Target, glucosyl-3-phosphoglycerate phosphatase from Streptomyces (possibly a single domain): MLVTLVAAARSSAVLDIRFGDDRPLDVAGWQALERAMPVLLPLAAAELRYCSPTPCSRQTGDALGLSPMAQPALRDCDMGRWHGLTLQEVTAREPAAVGTWLADPRSAPHGGEPLLSFVSRVGGWLDTRPIEGDGRVVAVTEPSVIRAAMLYALKAPPQSYWRTEVNPLSVVSLSGRPGRWSLRLG

Starting binder, a 64-residue minibinder: MSFKEIYEELKERLEEAKKNGGDPELIEAVEKIIKFIEENFAHDDHYDFFTKILFEYIDILLKN

This is the structural model for those sequences.
């Protein structure tokens, strides 16, 4: 089975560190997607096609001709009361809570979902993909969800989340089967 | 600013806050970050995504 994860095209909020973003693609985001289209369009041949329910993920998937099925399990980490705020805004208001969140992957000072639960949820989605046709799956989702998928697939310790960076329109492929995923480069 | 410089800045700010009777919750949070760094990362100089987050966090704290 081959699961290909595509980072959604950005909104302007990708230029700052923000906890969740429900905004649709802006002009720059559409332009970047258009430039990447020739490389990404072949992914529409995948038998199973999914997306995160966010506007940018839906718009990216639709523009690629995927007609993807939205999957709640592929939503970004639930950041609770921090949702929609920047790191600057939250740190100015709750610096101690931000420090706890950075240092402890089991914490949920925002009232939402701990990092460990987020990684487990994304891993659960990976491990429950039906085996159909040639086993090709494509999903358009947020960069953070892709980082969680990589950690799960590599069985990496949670602190490795902070050593990853996924840019908009990046592609990450995972090959294997439930519980046995390999990162595929190339 | 390097990861090592950020780590040393955190330690200096922690000691200053303790000496001057700073906010106990903030002191605890910075202690947790320092412990997390010491347990999980070499504080040798690497510029990565986590360094960018820490730099922004410290920059905000220094302004407040």
């Amino acid at each position: 089975m081959l699961v290909t994860l595509v980072a959604a095209a950005r909104s302007s909020a990708v230029l700052d560190i923000r906890f969740g973003d429900d905004r649709p693609l802006d002009v720059a985001g559409w332009q970047a997607l258009e430039r990447a289209m020739p490389v990404l369009l072949p992914l529409a041949a995948a038998e199973l096609r999914y997306c995160s329910p966010t506007p940018c993920s839906r718009q990216t998937g639709d523009a690629l001709g995927l007609s993807p099925m939205a999957q709640p399990a592929l939503r970004d980490c639930d950041m609770g009361r921090w949702h929609g705020l920047t790191l600057q805004e939250v740190t100015a208001r709750e610096p101690a809570a931000v420090g706890t969140w950075l240092a402890d992957p089991r914490s949920a000072p925002h009232g939402g979902e701990p990092l460990l639960s987020f990684v487990s949820r994304v891993g659960g989605w990976l491990d429950t993909r039906p085996i159909e046709g040639d086993g090709r799956v494509v999903a358009v989702t947020e960069p953070s969800v892709i980082r969680a998928a990589m950690l799960y697939a590599l069985k990496a310790p949670p602190q490795s989340y902070w050593r990853t960076e996924v840019n908009p329109l990046s592609v990450v492929s995972l090959s294997g089967r439930p519980g046995r995923w390999s990162l595929r480069l190339g | 600013m390097s990861f090592k410089e950020i780590y040393e800045e955190l330690k200096e700010r922690l000691e200053e806050a303790k000496k001057n009777g700073g906010d106990p919750e903030l002191i605890e949070a910075v202690e947790k970050i320092i412990k997390f760094i010491e347990e999980n990362f070499a504080h040798d100089d690497h510029y990565d995504f986590f360094t960018k987050i820490l730099f922004e966090y410290i920059d905000i704290l220094l302004k407040n």

The binder's second and third helices face a helical stretch of the target running from L87 to A103, with the target's Q159, W162 and R163 nearby. The site mixes large hydrophobic side chains with small residues such as A96 and G99. All structures and outcomes here come from a prediction model, and real binding may differ.

Each candidate makes one change to the parent sequence, the best design so far, and is compared with it.

## Candidate 1: K52T

The binder's K52, in helix 3, has no steady contact with the target. With threonine there, the design ranks worse. The model cannot place the variant with confidence, and no lost contact at this position explains why.

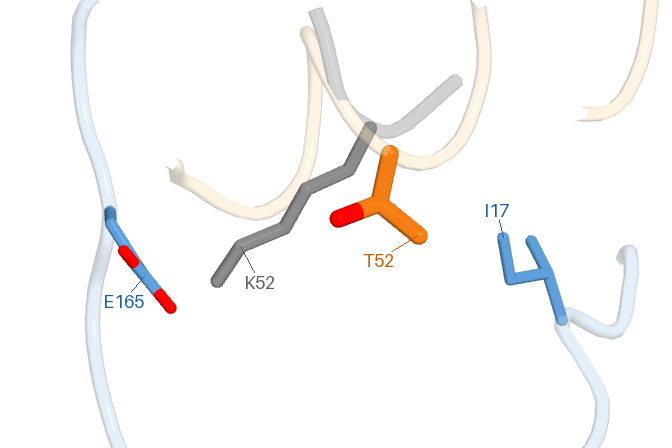
K52T near the target's I17 and E165, with the old side chain gray, the new one orange and target residues blue. Throughout, dashed lines are the polar contacts of just the one model drawn; only those that persist from model to model count as bonds in the text.

## Candidate 2: E56I

E56, also in helix 3, rests against the target's L87. The isoleucine variant ranks better and becomes the parent sequence. I56 keeps that contact and adds the target's Q88 and T91. A branched hydrocarbon probably suits the leucine and the threonine's methyl group better than a charged carboxylate does.

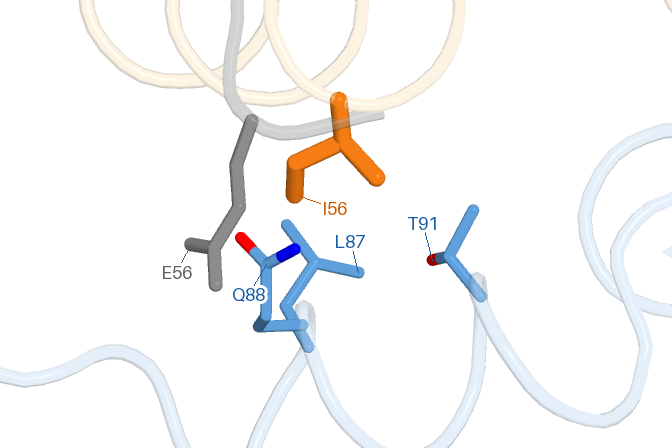
E56I by the target's L87, Q88 and T91, with the old binder laid onto the new pose.

## Candidate 3: I60L

Near the end of helix 3, I60 touches the target's T91. Swapping it for leucine leaves the ranking about level, so the parent sequence stays. L60 reaches the target's A92 as well as T91, without evident benefit in this design.

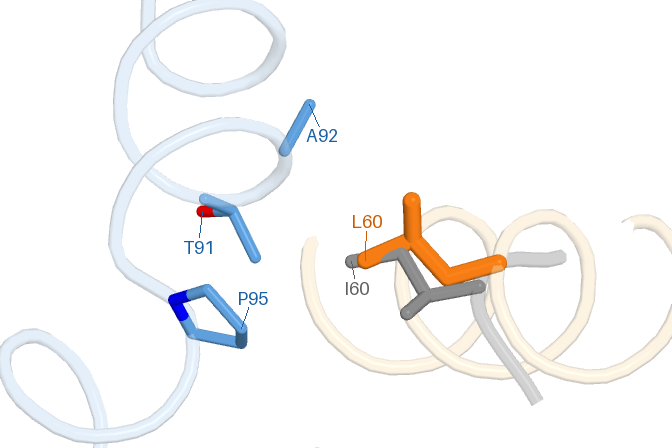
I60L beside the target's T91, A92 and P95.

## Candidate 4: F49K

F49 in helix 3 sits among the target's I17, L87, W101, L102 and W162. Lysine makes the design less likely to bind, by the model. K49 retains only I17, while the binder's K52 loses the target's I17 and I56 loses L87. A flexible, charged chain is probably a poor substitute for a ring in this hydrophobic pocket.

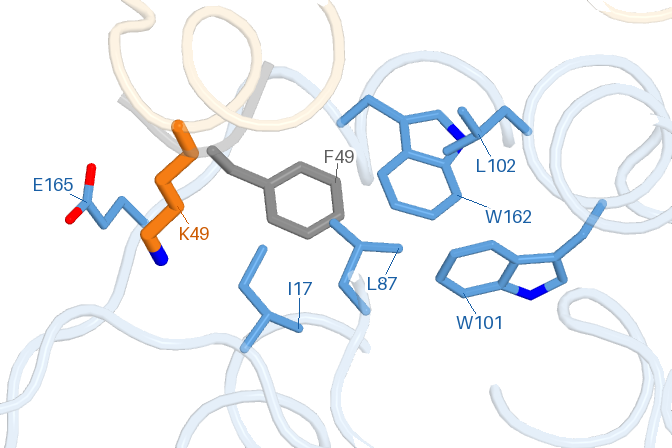
F49K with the target's I17, L87, W101, L102, W162 and E165.

## Candidate 5: I60Y

Tyrosine replaces I60, which lies against the target's T91. This candidate ranks lower. Y60 touches the target's T91 and A92 and hydrogen bonds to the backbone of Q88 and A92. Helix 2 contacts also shift: the binder's L26 leaves the target's P95, while E25, K32 and N40 gain contacts. The larger ring may nudge the binder into a less favorable position despite the added bonds.

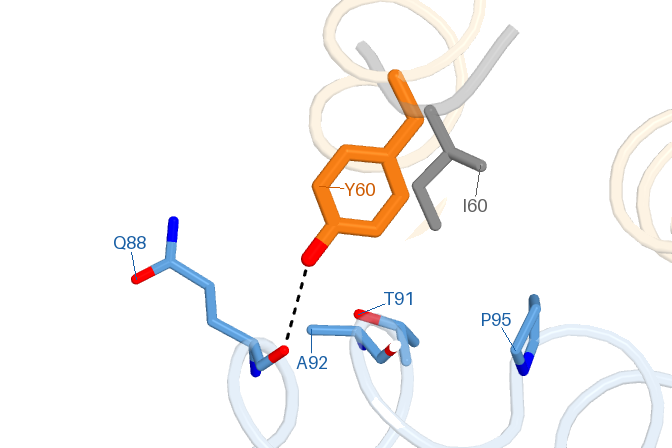
I60Y alongside the target's Q88, T91, A92 and P95.

## Candidate 6: N40L

N40, in helix 2, only grazes the target's Q159 and R163. With leucine, the design ranks far worse, and the model finds no reliable placement. Such light contacts do not account for the drop, though asparagine may suit these polar neighbors or help shape the end of the helix.

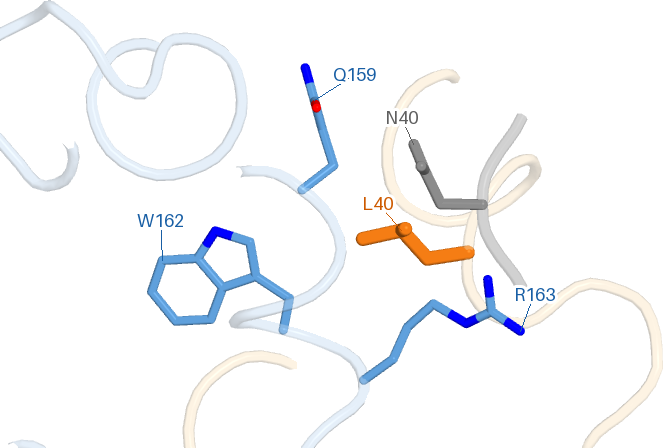
N40L near the target's Q159, W162 and R163, with the variant laid onto the earlier design's pose.

## Candidate 7: A29G

A29 in helix 2 meets the target's P95 and A96. Removing its methyl group makes the design rank far better, and this becomes the parent sequence. G29 itself just brushes the target's P95, A96 and G99, but the binder's E25, E28 and K32 gain contacts with P95, A96 and G99 respectively. Glycine usually destabilizes a helix, yet here it probably lets two helices settle closer together.

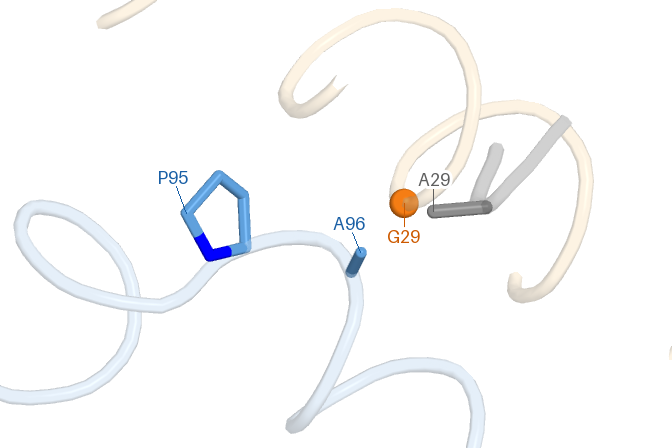
A29G opposite the target's P95 and A96.

## Candidate 8: I56F

I56 contacts the target's L87, Q88 and T91. Phenylalanine ranks about the same and is not kept. It touches the same residues, with gains and losses scattered elsewhere on the interface. This spot seems to accept either hydrophobic shape.

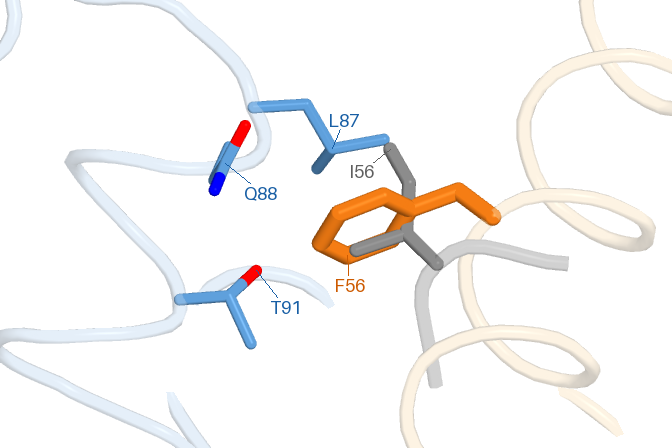
I56F against the target's L87, Q88 and T91.

## Candidate 9: F49I

Isoleucine takes the place of F49 among the target's I17, L87, W101, L102 and W162. The design ranks far lower. I49 holds only I17, and despite some new contacts elsewhere, the backbone hydrogen bond between the binder's N40 and the target's R163 is lost. Isoleucine fares worse than lysine did against its own parent, suggesting that reach and shape matter beyond hydrophobicity.

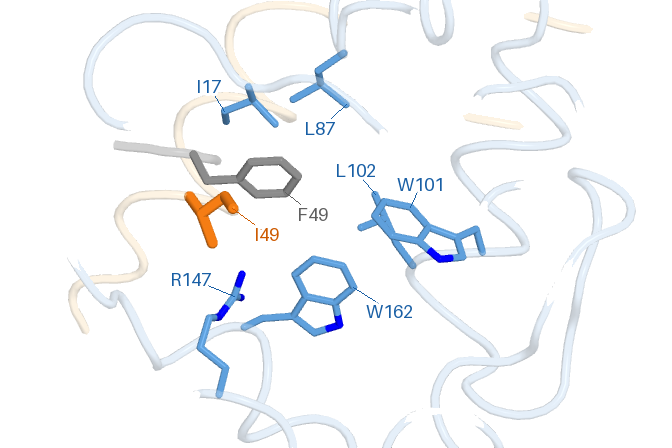
F49I with the target's I17, L87, W101, L102, R147 and W162.

## Candidate 10: F50V

The neighboring F50 leans on the target's L102 and W162. Predicted binding is weaker with valine. V50 loses L102 and scarcely reaches W162, so it is probably too short to cover this surface.

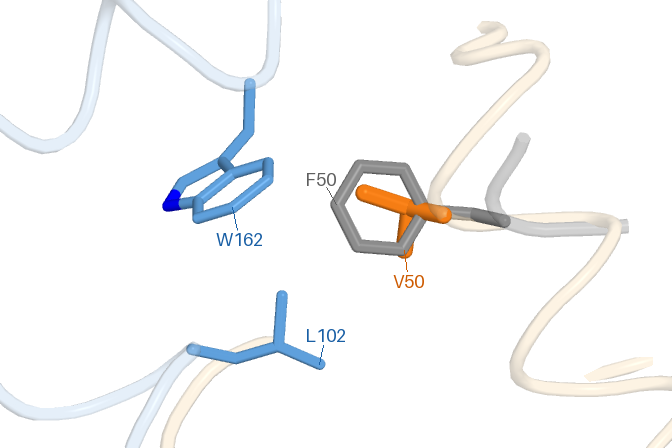
F50V facing the target's L102 and W162.

## Candidate 11: E25W

E25 in helix 2 lies over the target's P95 and A96. Tryptophan leaves the design far less likely to bind, by the model. W25 only skims those residues, although the binder's I33 picks up the target's L102. The rigid ring may fit poorly where the helices approach closely.

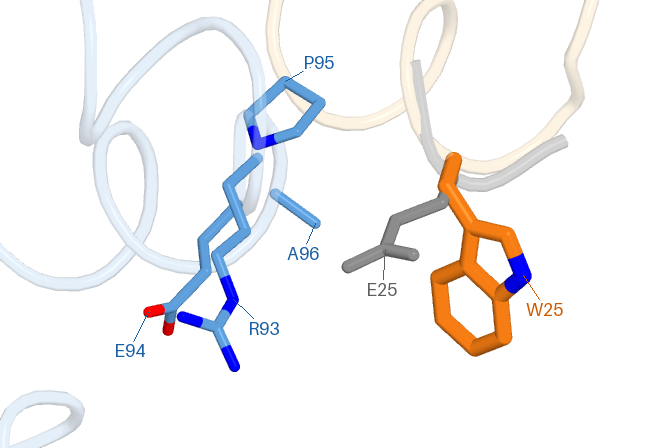
E25W near the target's R93, E94, P95 and A96.

## Candidate 12: F49M

Methionine stands in for F49, the ring that contacts the target's I17, L87, W101, L102 and W162. The result ranks worse. M49 keeps I17 and both tryptophans but misses the leucines. As with lysine and isoleucine, it appears unable to span the pocket as phenylalanine does.

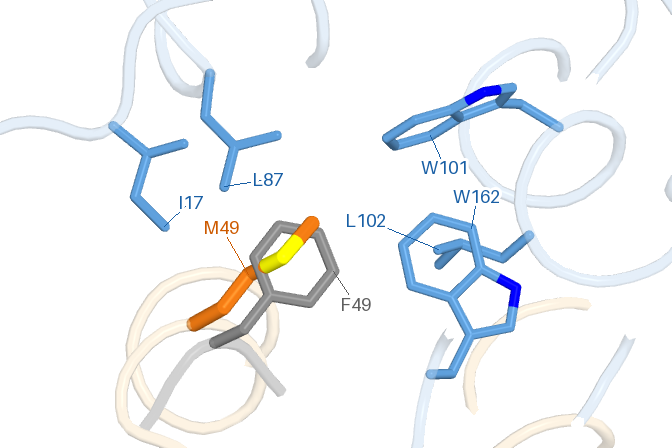
F49M among the target's I17, L87, W101, L102 and W162.

## Candidate 13: Y57F

Y57 in helix 3 touches the target's T91 and P95 and hydrogen bonds to the P95 backbone. Without its hydroxyl, the design is predicted to bind more weakly. F57 keeps the ring contacts and adds the target's V98, and helix 2 gains contacts too. The missing hydrogen bond is the likely cost.

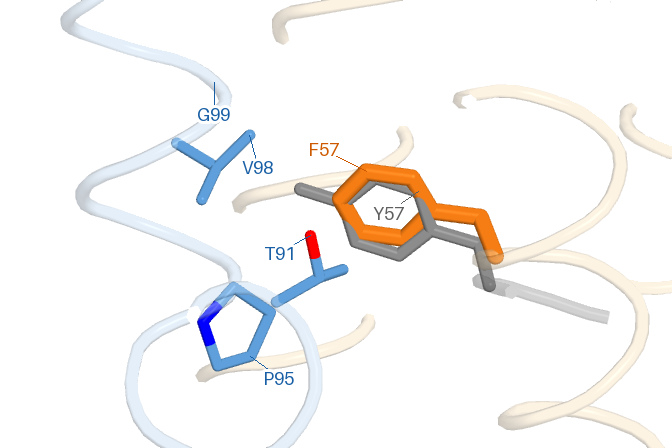
Y57F beside the target's T91, P95, V98 and G99.

## Candidate 14: I60L

In the parent sequence, which now carries G29, I60 meets the target's T91 and A92. Leucine ranks higher and is carried forward. L60 touches the same residues, so the contacts do not explain the gain. Since this change was neutral before A29G, its value may depend on how the binder is seated.

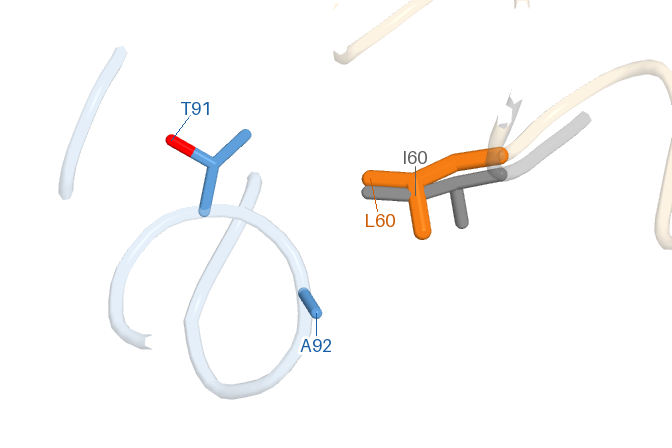
I60L against the target's T91 and A92.

## Candidate 15: F36L

F36 in helix 2 covers the target's L102, A103 and W162. The leucine variant ranks lower. L36 keeps only L102, and amid other shifts the binder's F41 loses the target's W162 and F50 loses L102. The ring probably supports a cluster of binder aromatics on this patch.

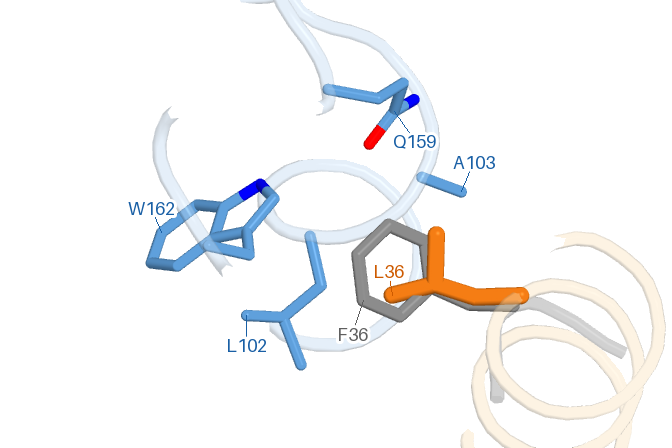
F36L with the target's L102, A103, Q159 and W162.

## Candidate 16: K52T

K52 now touches the target's I17 and hydrogen bonds to the backbone of its L15. Threonine makes little difference to the ranking and is not adopted. T52 keeps I17 but loses the bond, and the binder's D48 no longer sits close to the target's like-charged E165. These effects may cancel. The earlier penalty for this change evidently depends on the surrounding design.

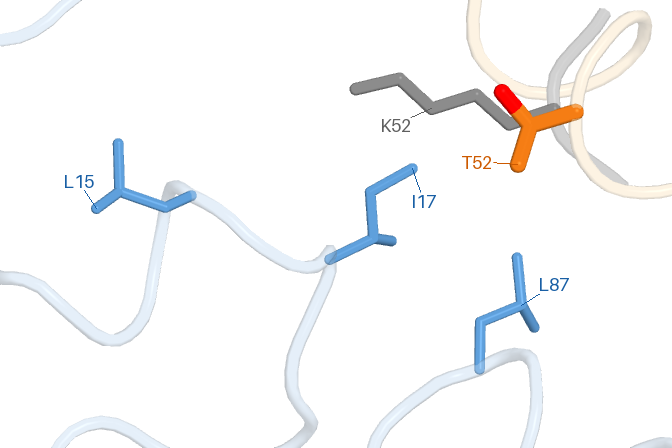
K52T near the target's L15, I17 and L87.

## Candidate 17: E16I

The binder's E16, in helix 1, makes no lasting contact with the target. The ranking is essentially unchanged with isoleucine, and the parent sequence stands. I16 is also out of contact, which probably explains the indifference.

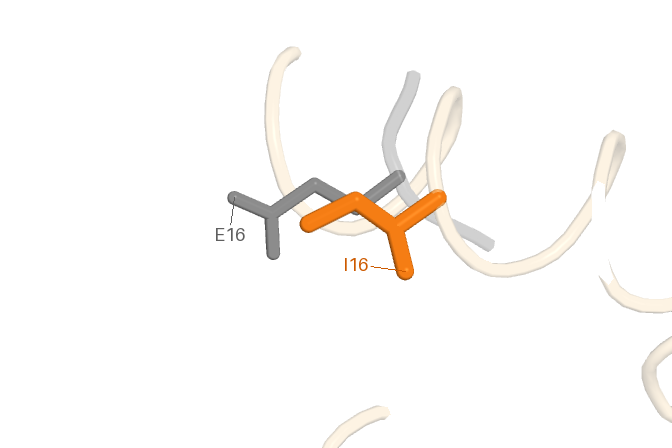
E16I, with no target residue close enough to be drawn.

## What the target asks of a binder

The best design is candidate 14, which combines E56I, A29G and I60L. It ranks far better than the start, and the model is confident in its interface.

Final sequence: MSFKEIYEELKERLEEAKKNGGDPELIEGVEKIIKFIEENFAHDDHYDFFTKILFIYIDLLLKN

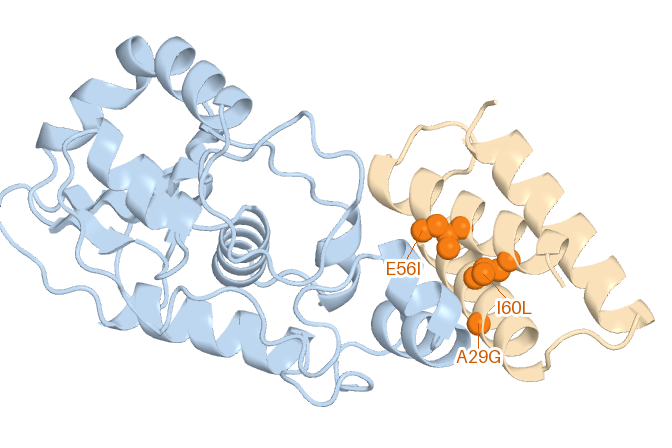
The whole final complex, with the target pale blue, the binder pale orange and side chains that differ from the start as orange spheres.

The predictions favor an aromatic core. The binder's F49 spans the target's I17, L87, W101, L102 and W162, while F36 and F50 cover L102 and W162. Every non-aromatic replacement tried at these positions ranks lower.

Further along helix 3, the model prefers isoleucine or phenylalanine at binder position 56, against the target's L87, Q88 and T91. It favors tyrosine at 57, whose hydroxyl reaches the target's P95 backbone, and leucine at 60 once G29 is present.

Opposite the target's P95 and A96, the predictions favor glycine at binder position 29, apparently to allow a close approach. They argue against tryptophan at 25, leucine in place of N40 and tyrosine at 60, where extra hydrogen bonds do not bring a better ranking.